# Fitting a nanobody to a Pseudomonas DUF4946 protein

Picture a surface of beta strands with a helix along one side, where hydrophobic side chains lie among charged and polar ones. This was the face that our nanobody covered on its target, a DUF4946 domain-containing protein from Pseudomonas. Every structure and binding outcome here was computed, and none was measured.

The target sequence: MRQAQTRRNGWRWLALAVGTLSALSLAEASMARWPAGWQVSDLPAAQPGQAGAGQRQRAVKLQADGSQALVMEVTRMPLQSGQAVNLEKVLGHMRKLVQIEFLRNGLQTACTSPQPSTTGGLAALETTCTIRQRGAVVMKQTLLAAAGKTSAYSLSYAGLAEAYDASQAEIRAVRESLRFE

The starting nanobody: QVQLQESGGGLVQPGSSLRLSCAASGFTFSDYDMHWVRQAPGKGPEWVSIIESDNGNTNYATSVKGRFSISRDNPSKTLYLQMNSLRPEDSAVYYCARTKNWWQILLYLRGGGLYRGQGTQVTVSS

Folding the sequences together gives this model.
């Protein structure tokens, strides 16, 4: 696995004695504290012609062989002034997109009814889906939507069922670290 | 119709290099993450590497990291795998595969259906 936190070698020599200014900025840009060993990326906002500017972070837990075991994504979408957000409709849309994509791949999903929570300091709604292939549980995914005064937020995490279940302590720590707004 | 066609395999000695190619057609190549997967006789499929569509980021299986390099050329719709310092345990049929969603490769590795090519044989033998 490549080291996402490694600085570029060549420019470091040329930086002379000037201290790095980027370390503090990186810490303040993150919406979560990710577990050690996970691969974290800041991704571009949605495609042009999509929802527009925002923040998107993706964190990947790897299996021992280096392949992906579980992926968490957190997003922030700025709201227009005075825009109200219906969390049930947003979560329902997220769930339908996920269900359609799994169905296109021959998989069945069953999701819980929306459950309220407090996440990132905001009231949120979430659902957990079990994904089956020919009756056997193969994956699990949780979807969460929240809205503050200036932005809407989402959290999604999915993985192989075994990895999802084994990662609950790490997932709880990430969720407790979230700062929306 | 989606087609993926692997080539570039062969019989080589340990320590040799090979470059595999995967020609793609029937889909918008630049929209998909691309992978290499390999399967040795009597073994299940083993994920080798990914190159992501969004940002060009690459990852490698620990067994090949530092020896293999994945790349893509979106204009020619071609995926590559440069394999250096080949070892006998690298012997396998190599397949390229595309994914739209990250989790699709997990289903492939567990026997699920994914769009993939016909494969190219790599044999490393002293």
């Amino acid at each position: 696995m490549r080291q996402a936190q490694t600085r570029r070698n060549g420019w470091r020599w040329l930086a002379l004695a000037v201290g790095t200014l980027s370390a503090l900025s990186l810490a303040e840009a993150s919406m979560a504290r990710w577990p050690a060993g996970w691969q974290v990326s800041d991704l571009p906002a949605a495609q042009p012609g999509q929802a527009g500017a925002g923040q998107r972070q993706r964190a990947v837990k790897l299996q021992a062989d280096g392949s992906q075991a579980l992926v968490m994504e957190v997003t922030r979408m700025p709201l227009q002034s005075g825009q109200a957000v219906n969390l049930e409709k947003v979560l329902g849309h997220m769930r339908k997109l996920v269900q359609i994509e799994f169905l296109r791949n021959g998989l069945q999903t069953a999701c819980t009814s929306p459950q309220p929570s407090t996440t990132g300091g905001l009231a949120a709604l979430e659902t957990t889906c079990t994904i089956r292939q020919r009756g056997a549980v193969v994956m699990k995914q949780t979807l969460l939507a929240a809205a503050g005064k200036t932005s809407a937020y989402s959290l999604s995490y999915a993985g192989l069922a075994e990895a999802y279940d084994a990662s609950q302590a790490e997932i709880r720590a990430v969720r407790e670290s979230l700062r929306f707004e | 119709q989606v087609q993926l066609q692997e080539s570039g395999g062969g019989l080589v000695q340990p320590g040799s290099s090979l470059r595999l190619s995967c020609a793609a057609s029937g889909f918008t190549f630049s929209d998909y993450d691309m992978h290499w997967v390999r399967q040795a006789p009597g073994k299940g499929p083993e994920w080798v590497s990914i190159i992501e569509s969004d940002n060009g980021n690459t990852n490698y299986a620990t067994s090949v990291k530092g020896r293999f390099s994945i790349s893509r050329d979106n204009p020619s719709k071609t995926l590559y795998l440069q394999m250096n310092s080949l070892r006998p345990e690298d012997s396998a049929v190599y397949y390229c595969a595309r994914t739209k969603n990250w989790w699709q490769i997990l289903l492939y590795l567990r026997g699920g259906g994914l769009y993939r090519g016909q494969g190219t044989q790599v044999t490393v033998s002293s």

Numbering ran sequentially along each chain, with no antibody scheme. At the start, the binder's CDR3 loop laid Trp102 on the strands and Trp103 against the helix, while Glu52 in CDR2 formed a salt bridge with target Arg58. A script chose the edits, applying each set to the best binder so far, the incumbent.

## Design 1: Leu103 and Arg106

In our computational screen, changing tryptophan 103 to leucine and leucine 106 to arginine was predicted to weaken binding greatly. Trp103 had rested against target Glu101, Phe102, Asn105 and Met139, and Leu106 against target Leu160. No reliable pose emerged, but losing a broad ring and putting charge beside a hydrophobic partner could both have hurt. We kept the starting binder.

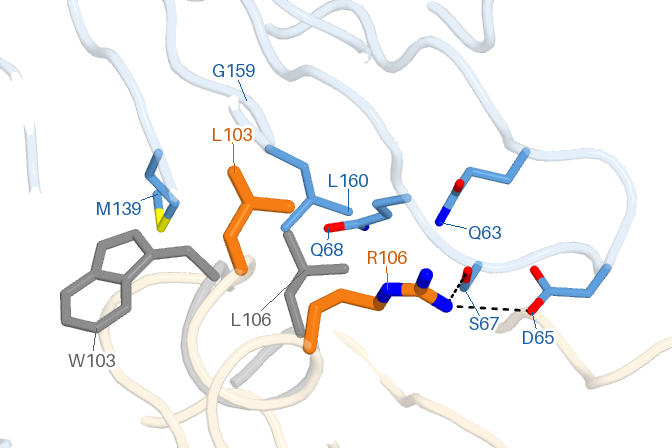
Tryptophan 103 to leucine and leucine 106 to arginine near target Met139 and Leu160, with old side chains gray, new ones orange and target residues blue. Throughout, dashed lines are the polar contacts of just the one model drawn; only those that persist from model to model count as bonds in the text.

## Design 2: Asp59, Met103 and Asn112

The binder with asparagine 59 to aspartate, tryptophan 103 to methionine and glycine 112 to asparagine was predicted to fall far behind the incumbent. Asn59 had touched target Met1, and Gly112 had grazed target Gln133. The new placement was uncertain, though flexible methionine was plausibly a poor substitute for a rigid ring against the helix.

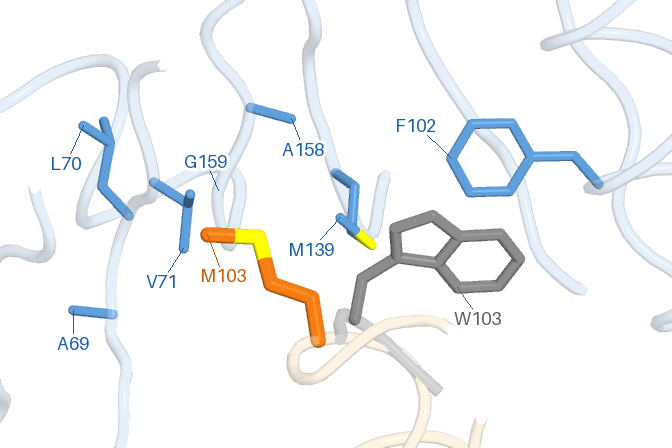
Tryptophan 103 to methionine, laid onto the earlier pose near target Phe102 and Met139.

## Design 3: Phe59 and Val102

For predicted binding, changing asparagine 59 to phenylalanine and tryptophan 102 to valine was highly detrimental. Trp102 had spread across target Gln68, Leu70, Val71, Ala158 and Gly159. Valine probably could not span that patch, but the model found no convincing arrangement, and Phe59 may have contributed.

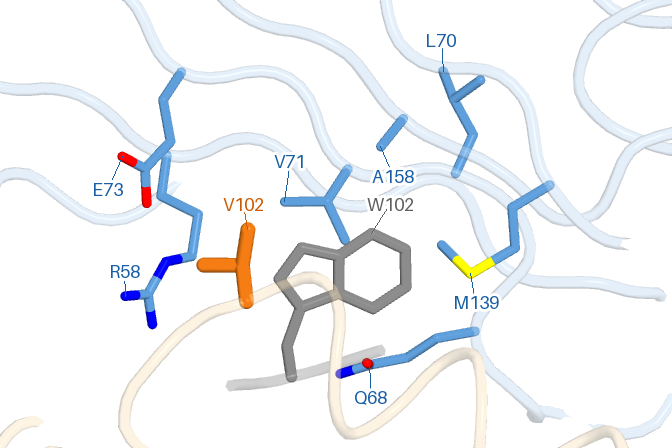
Tryptophan 102 to valine beside target Gln68, Leu70 and Val71.

## Design 4: Ser101 and Gln110

Our screen predicted much weaker binding for asparagine 101 to serine with arginine 110 to glutamine. The binder's Asn101 had only brushed target Glu101, whereas Arg110 had formed a salt bridge with target Glu162. Neutral glutamine could not supply that charge pairing, a possible explanation that we had no dependable pose to check.

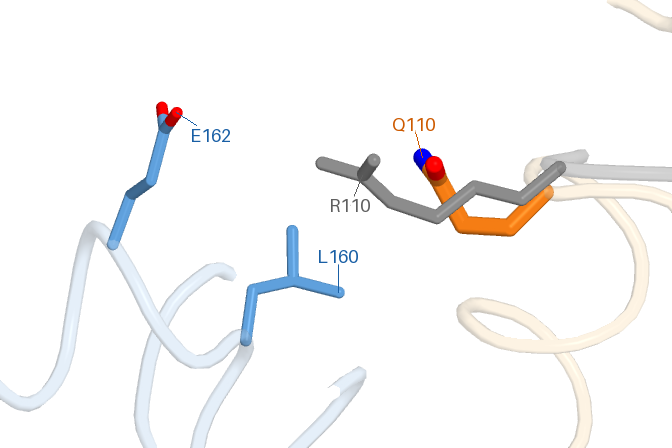
Arginine 110 to glutamine near target Leu160 and Glu162.

## Design 5: Ile106 and Ile107

The binder with leucine 106 to isoleucine and leucine 107 to isoleucine was predicted to outbind the incumbent. The two positions kept their respective partners, target Leu160 and Leu107. Elsewhere, binder Asn59 and Asn101 gained hydrogen bonds to target Gln39 and Glu101, and Trp102 reached target Met139. Branching closer to the backbone may have adjusted the loop while preserving its hydrophobic character. We carried both edits forward.

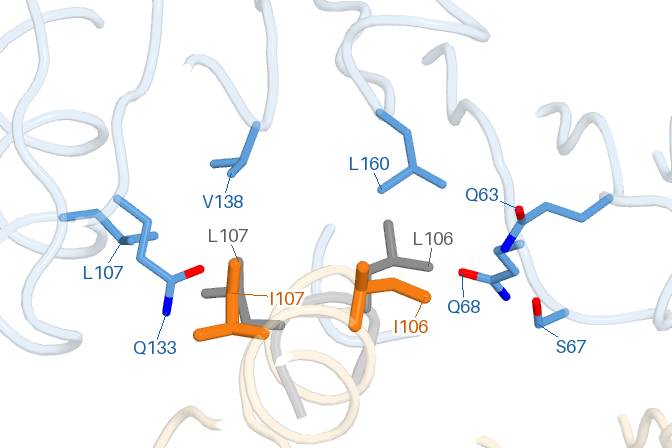
Leucines 106 and 107 to isoleucine among target Leu107, Val138 and Leu160.

## Design 6: Tyr52, Ser100 and Phe103

As far as computed binding went, glutamate 52 to tyrosine, lysine 100 to serine and tryptophan 103 to phenylalanine were very harmful together. Lys100 had lacked a steady partner, but the other edits removed the charge facing target Arg58 and shrank the ring against the helix. Without a trustworthy pose, we could not apportion the damage.

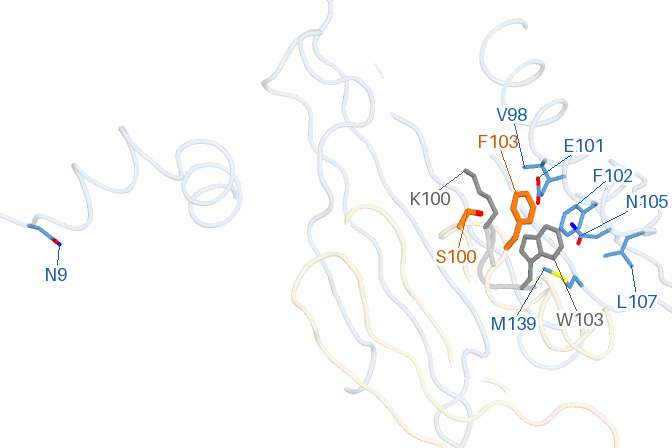
Tryptophan 103 to phenylalanine and lysine 100 to serine, with target Glu101, Phe102 and Asn105.

## Design 7: Lys57 and Met59

In the screen, changing asparagine 57 to lysine and asparagine 59 to methionine was predicted to leave binding about unchanged. Hydrogen bonds to target Ser41 and Gln39 disappeared, as did the contact between Trp103 and target Leu107. Lys57 merely skimmed the strand, while Met59 settled against target Gln68, perhaps offsetting the losses. The incumbent stayed.

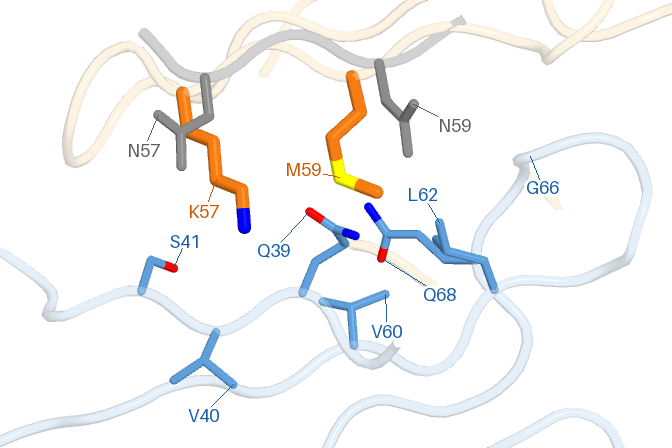
Asparagine 57 to lysine and asparagine 59 to methionine near target Gln39, Ser41 and Gln68.

## Design 8: Tyr33, Val59 and Asp99

The binder with aspartate 33 to tyrosine, asparagine 59 to valine and threonine 99 to aspartate was predicted to underperform the incumbent. Tyr33 gained a hydrogen bond to target Arg58, Val59 traded its bond to target Gln39 for contact with target Leu62, and Asp99 had no steady partner. Meanwhile, Trp102 lost target Ala69 and Leu70, and Trp103 lost target Leu107. Those losses may have outweighed the local gains.

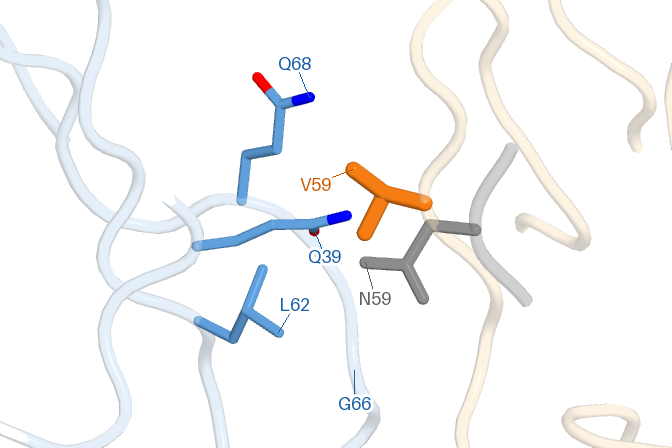
Asparagine 59 to valine near target Gln39 and Leu62.

## Design 9: Glu54 and Ile55

Our calculations predicted stronger binding for aspartate 54 to glutamate with asparagine 55 to isoleucine. The longer acid preserved the salt bridge to target Arg56. Where Asn55 had hardly reached target Ser41 and Leu43, Ile55 nestled against that leucine. Matching two hydrophobic side chains seemed a sensible explanation, although neither edit was tried alone. Both entered the incumbent.

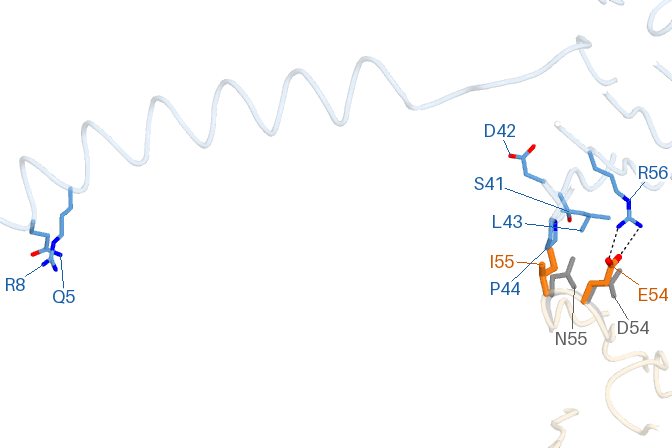
Aspartate 54 to glutamate and asparagine 55 to isoleucine beside target Leu43 and Arg56.

## Design 10: Trp52, Lys57 and Met59

For modelled binding, glutamate 52 to tryptophan, asparagine 57 to lysine and asparagine 59 to methionine were jointly beneficial. Position 52 gave up its salt bridge and instead covered target Ser41, Leu43, Arg58 and Val60. Lys57 lost the hydrogen bond to target Ser41, and Met59 exchanged one to the backbone of target Gly66 for packing against target Val60 and Gln68.

Recall that the latter two edits had been about neutral together. That pointed to Trp52, whose flat ring could suit both aliphatic side chains and arginine, though the surrounding loop had changed since then. We kept all three.

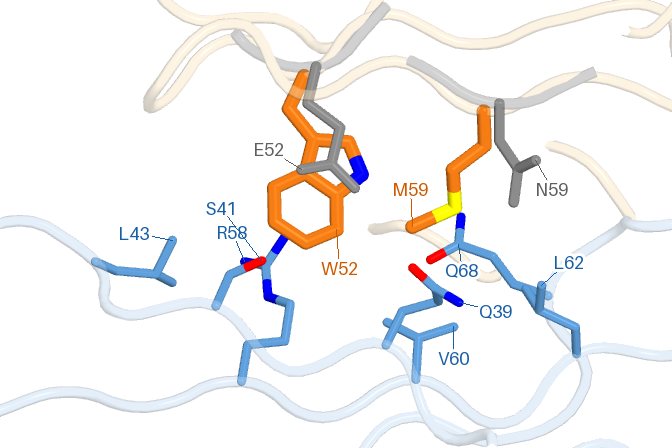
Glutamate 52 to tryptophan and asparagine 59 to methionine, with target Leu43, Arg58, Val60 and Gln68.

## Design 11: Ser52, Leu102 and Trp106

The binder with tryptophan 52 to serine, tryptophan 102 to leucine and isoleucine 106 to tryptophan was predicted to trail the incumbent badly. Two broad rings left the strands, and a bulky one replaced the side chain touching target Leu160. Lost coverage and crowding were both plausible, but the binder could not be placed with confidence.

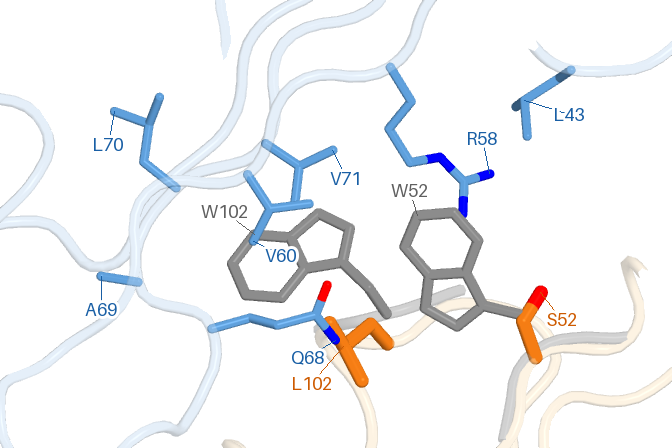
Tryptophan 102 to leucine and tryptophan 52 to serine, laid onto the earlier pose near target Arg58, Val60 and Leu70.

## Design 12: Glu52 and Leu103

In our screen, changing tryptophan 52 to glutamate and tryptophan 103 to leucine was predicted to weaken binding sharply. The salt bridge to target Arg58 returned in place of the broader packing. Leu103 touched target Met139 and Ala158 but not the helix, and in the shifted pose Trp102 lost those same two partners. The restored charge pair apparently could not compensate.

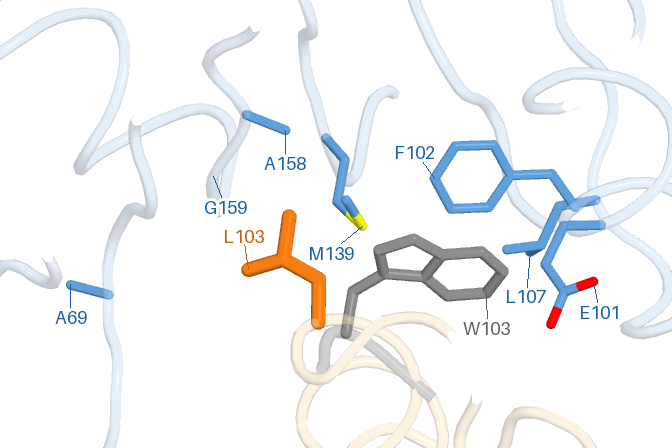
Tryptophan 103 to leucine near target Phe102, Met139 and Ala158.

## Design 13: Asp54 and Leu55

As for predicted binding, glutamate 54 to aspartate with isoleucine 55 to leucine was strongly detrimental. Locally, things looked richer: Asp54 paired with both target Arg56 and Arg58, and Leu55 touched target Leu43 and Pro44. But the pose moved, and Trp52 lost target Ser41, Leu43 and Val60. These conservative edits seemed to have cost a neighbor its seat.

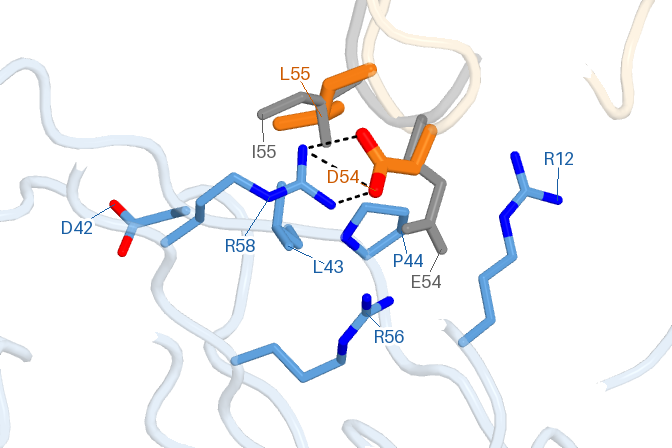
Glutamate 54 to aspartate and isoleucine 55 to leucine near target Leu43, Arg56 and Arg58, with the old binder laid onto the new pose.

## Design 14: Thr102 and Ser106

The binder with tryptophan 102 to threonine and isoleucine 106 to serine was expected to bind far less well than the incumbent. In an altered pose, Thr102 touched target Val71 and Glu73 and hydrogen-bonded to target Gln141, abandoning most of the tryptophan's patch. Ser106 lost target Leu160, and binder Ile107 lost target Leu107. Small polar groups appeared ill suited to this largely hydrophobic surface.

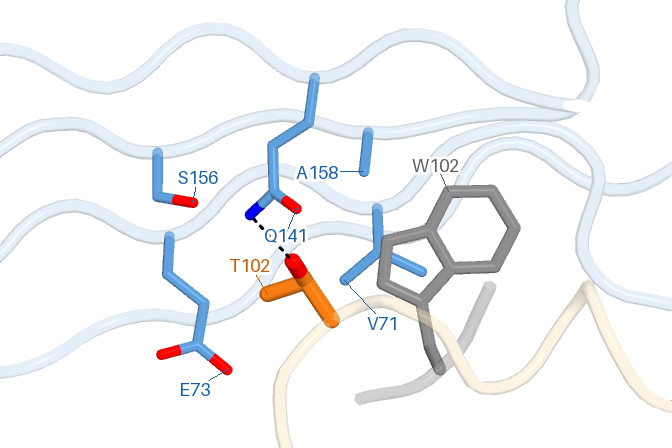
Tryptophan 102 to threonine near target Val71, Glu73 and Gln141, with the old binder laid onto the new pose.

## Design 15: Tyr55, Phe103 and Leu107

The screen predicted a large loss of binding for isoleucine 55 to tyrosine, tryptophan 103 to phenylalanine and isoleucine 107 to leucine. These positions had engaged the target's Leu43, helix and Leu107, respectively. No credible pose was available to explain the result, but once again a design with a smaller aromatic ring at 103 fared poorly.

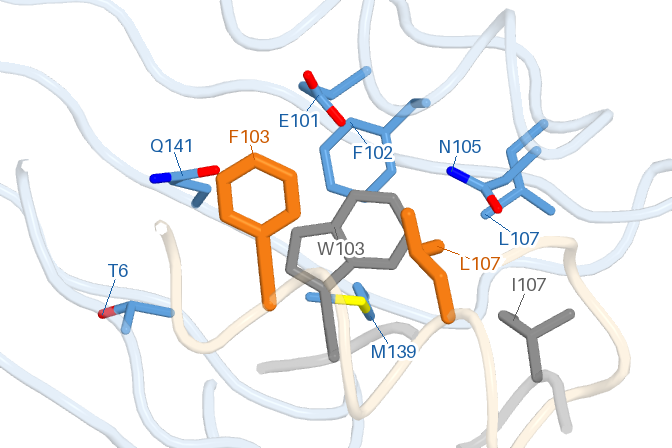
Tryptophan 103 to phenylalanine and isoleucine 107 to leucine near target Phe102, Asn105 and Leu107.

## Design 16: Ser103 and Asp104

For computed binding, tryptophan 103 to serine with glutamine 104 to aspartate was severely detrimental. Ser103 lost the helix and only grazed target Gln141. Gln104 had hydrogen-bonded to target Asn105, whereas Asp104 sat near target Glu101, where like charges probably repelled. The binder shifted, and Trp102 lost target Gln68 and Ala69.

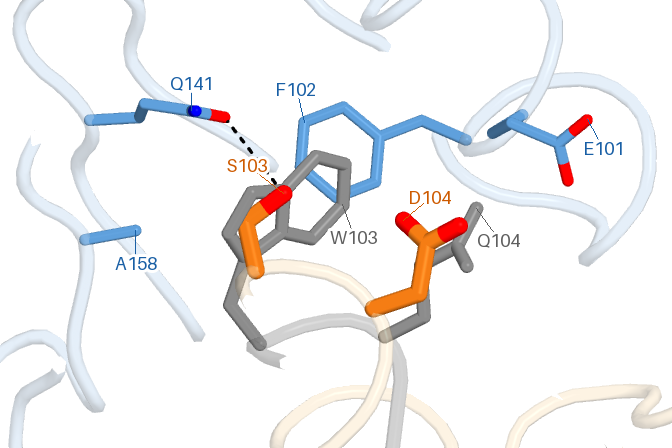
Tryptophan 103 to serine and glutamine 104 to aspartate near target Glu101 and Gln141, with the old binder laid onto the new pose.

## Design 17: Asp50, His57 and Ala103

The binder with isoleucine 50 to aspartate, lysine 57 to histidine and tryptophan 103 to alanine was predicted to underperform the incumbent by a wide margin. Asp50 and His57 gained hydrogen bonds to target Gln68 and Gln39. Ala103 still touched target Phe102 and Met139 but no longer reached target Glu101 or Asn105, while Met59 lost target Val60 and Trp102 lost target Ala158. The new bonds apparently did not repay the missing packing.

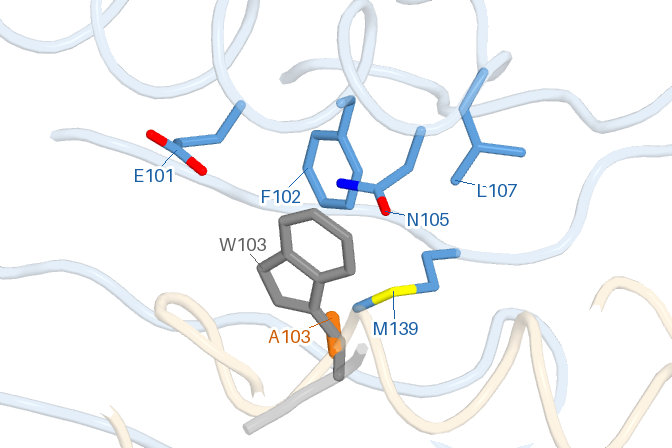
Tryptophan 103 to alanine beside target Glu101, Phe102, Asn105 and Met139.

## What the predictions favored

The best binder overall was design 10, with a confidently modelled interface and far better predicted binding than the start. It had accumulated Trp52, Glu54, Ile55, Lys57, Met59, Ile106 and Ile107.

Its sequence: QVQLQESGGGLVQPGSSLRLSCAASGFTFSDYDMHWVRQAPGKGPEWVSIIWSEIGKTMYATSVKGRFSISRDNPSKTLYLQMNSLRPEDSAVYYCARTKNWWQIIIYLRGGGLYRGQGTQVTVSS

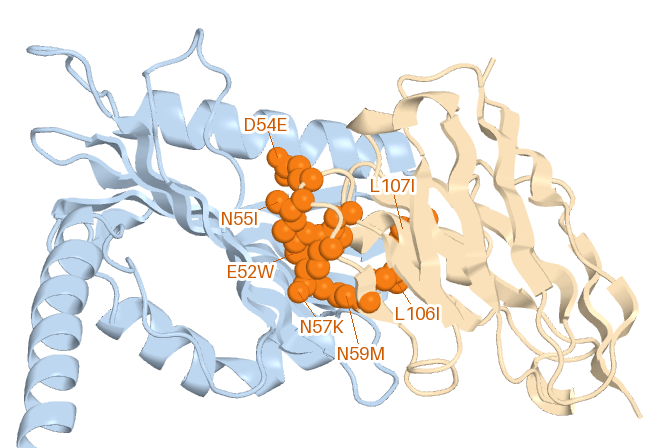
The final complex, with the target pale blue, the binder pale orange and side chains that differ from the start as orange spheres.

So what did this target want? The predictions favored broad aromatic surfaces: binder Trp102 across the strands, Trp103 against the helix, and Trp52 over target Leu43, Arg58 and Val60. Every design that replaced one of these fared far worse, although other edits always came along.

Around those rings, they favored isoleucine at binder positions 55, 106 and 107, each facing a target leucine, with Glu54 pairing with target Arg56 and neutral Gln104 bonding to target Asn105. The framework added Trp47 against target Gly66 and Ser67, and a backbone hydrogen bond from Thr62 to target Asp65. Binder positions 57 and 59 were more forgiving, accepting lysine and methionine in place of asparagines.

The predictions argued against shrinking the tryptophans, placing an acid near target Glu101, or putting polar or bulky groups at binder position 106. They also disfavored extra hydrogen bonds and salt bridges when these came at the expense of tryptophan packing.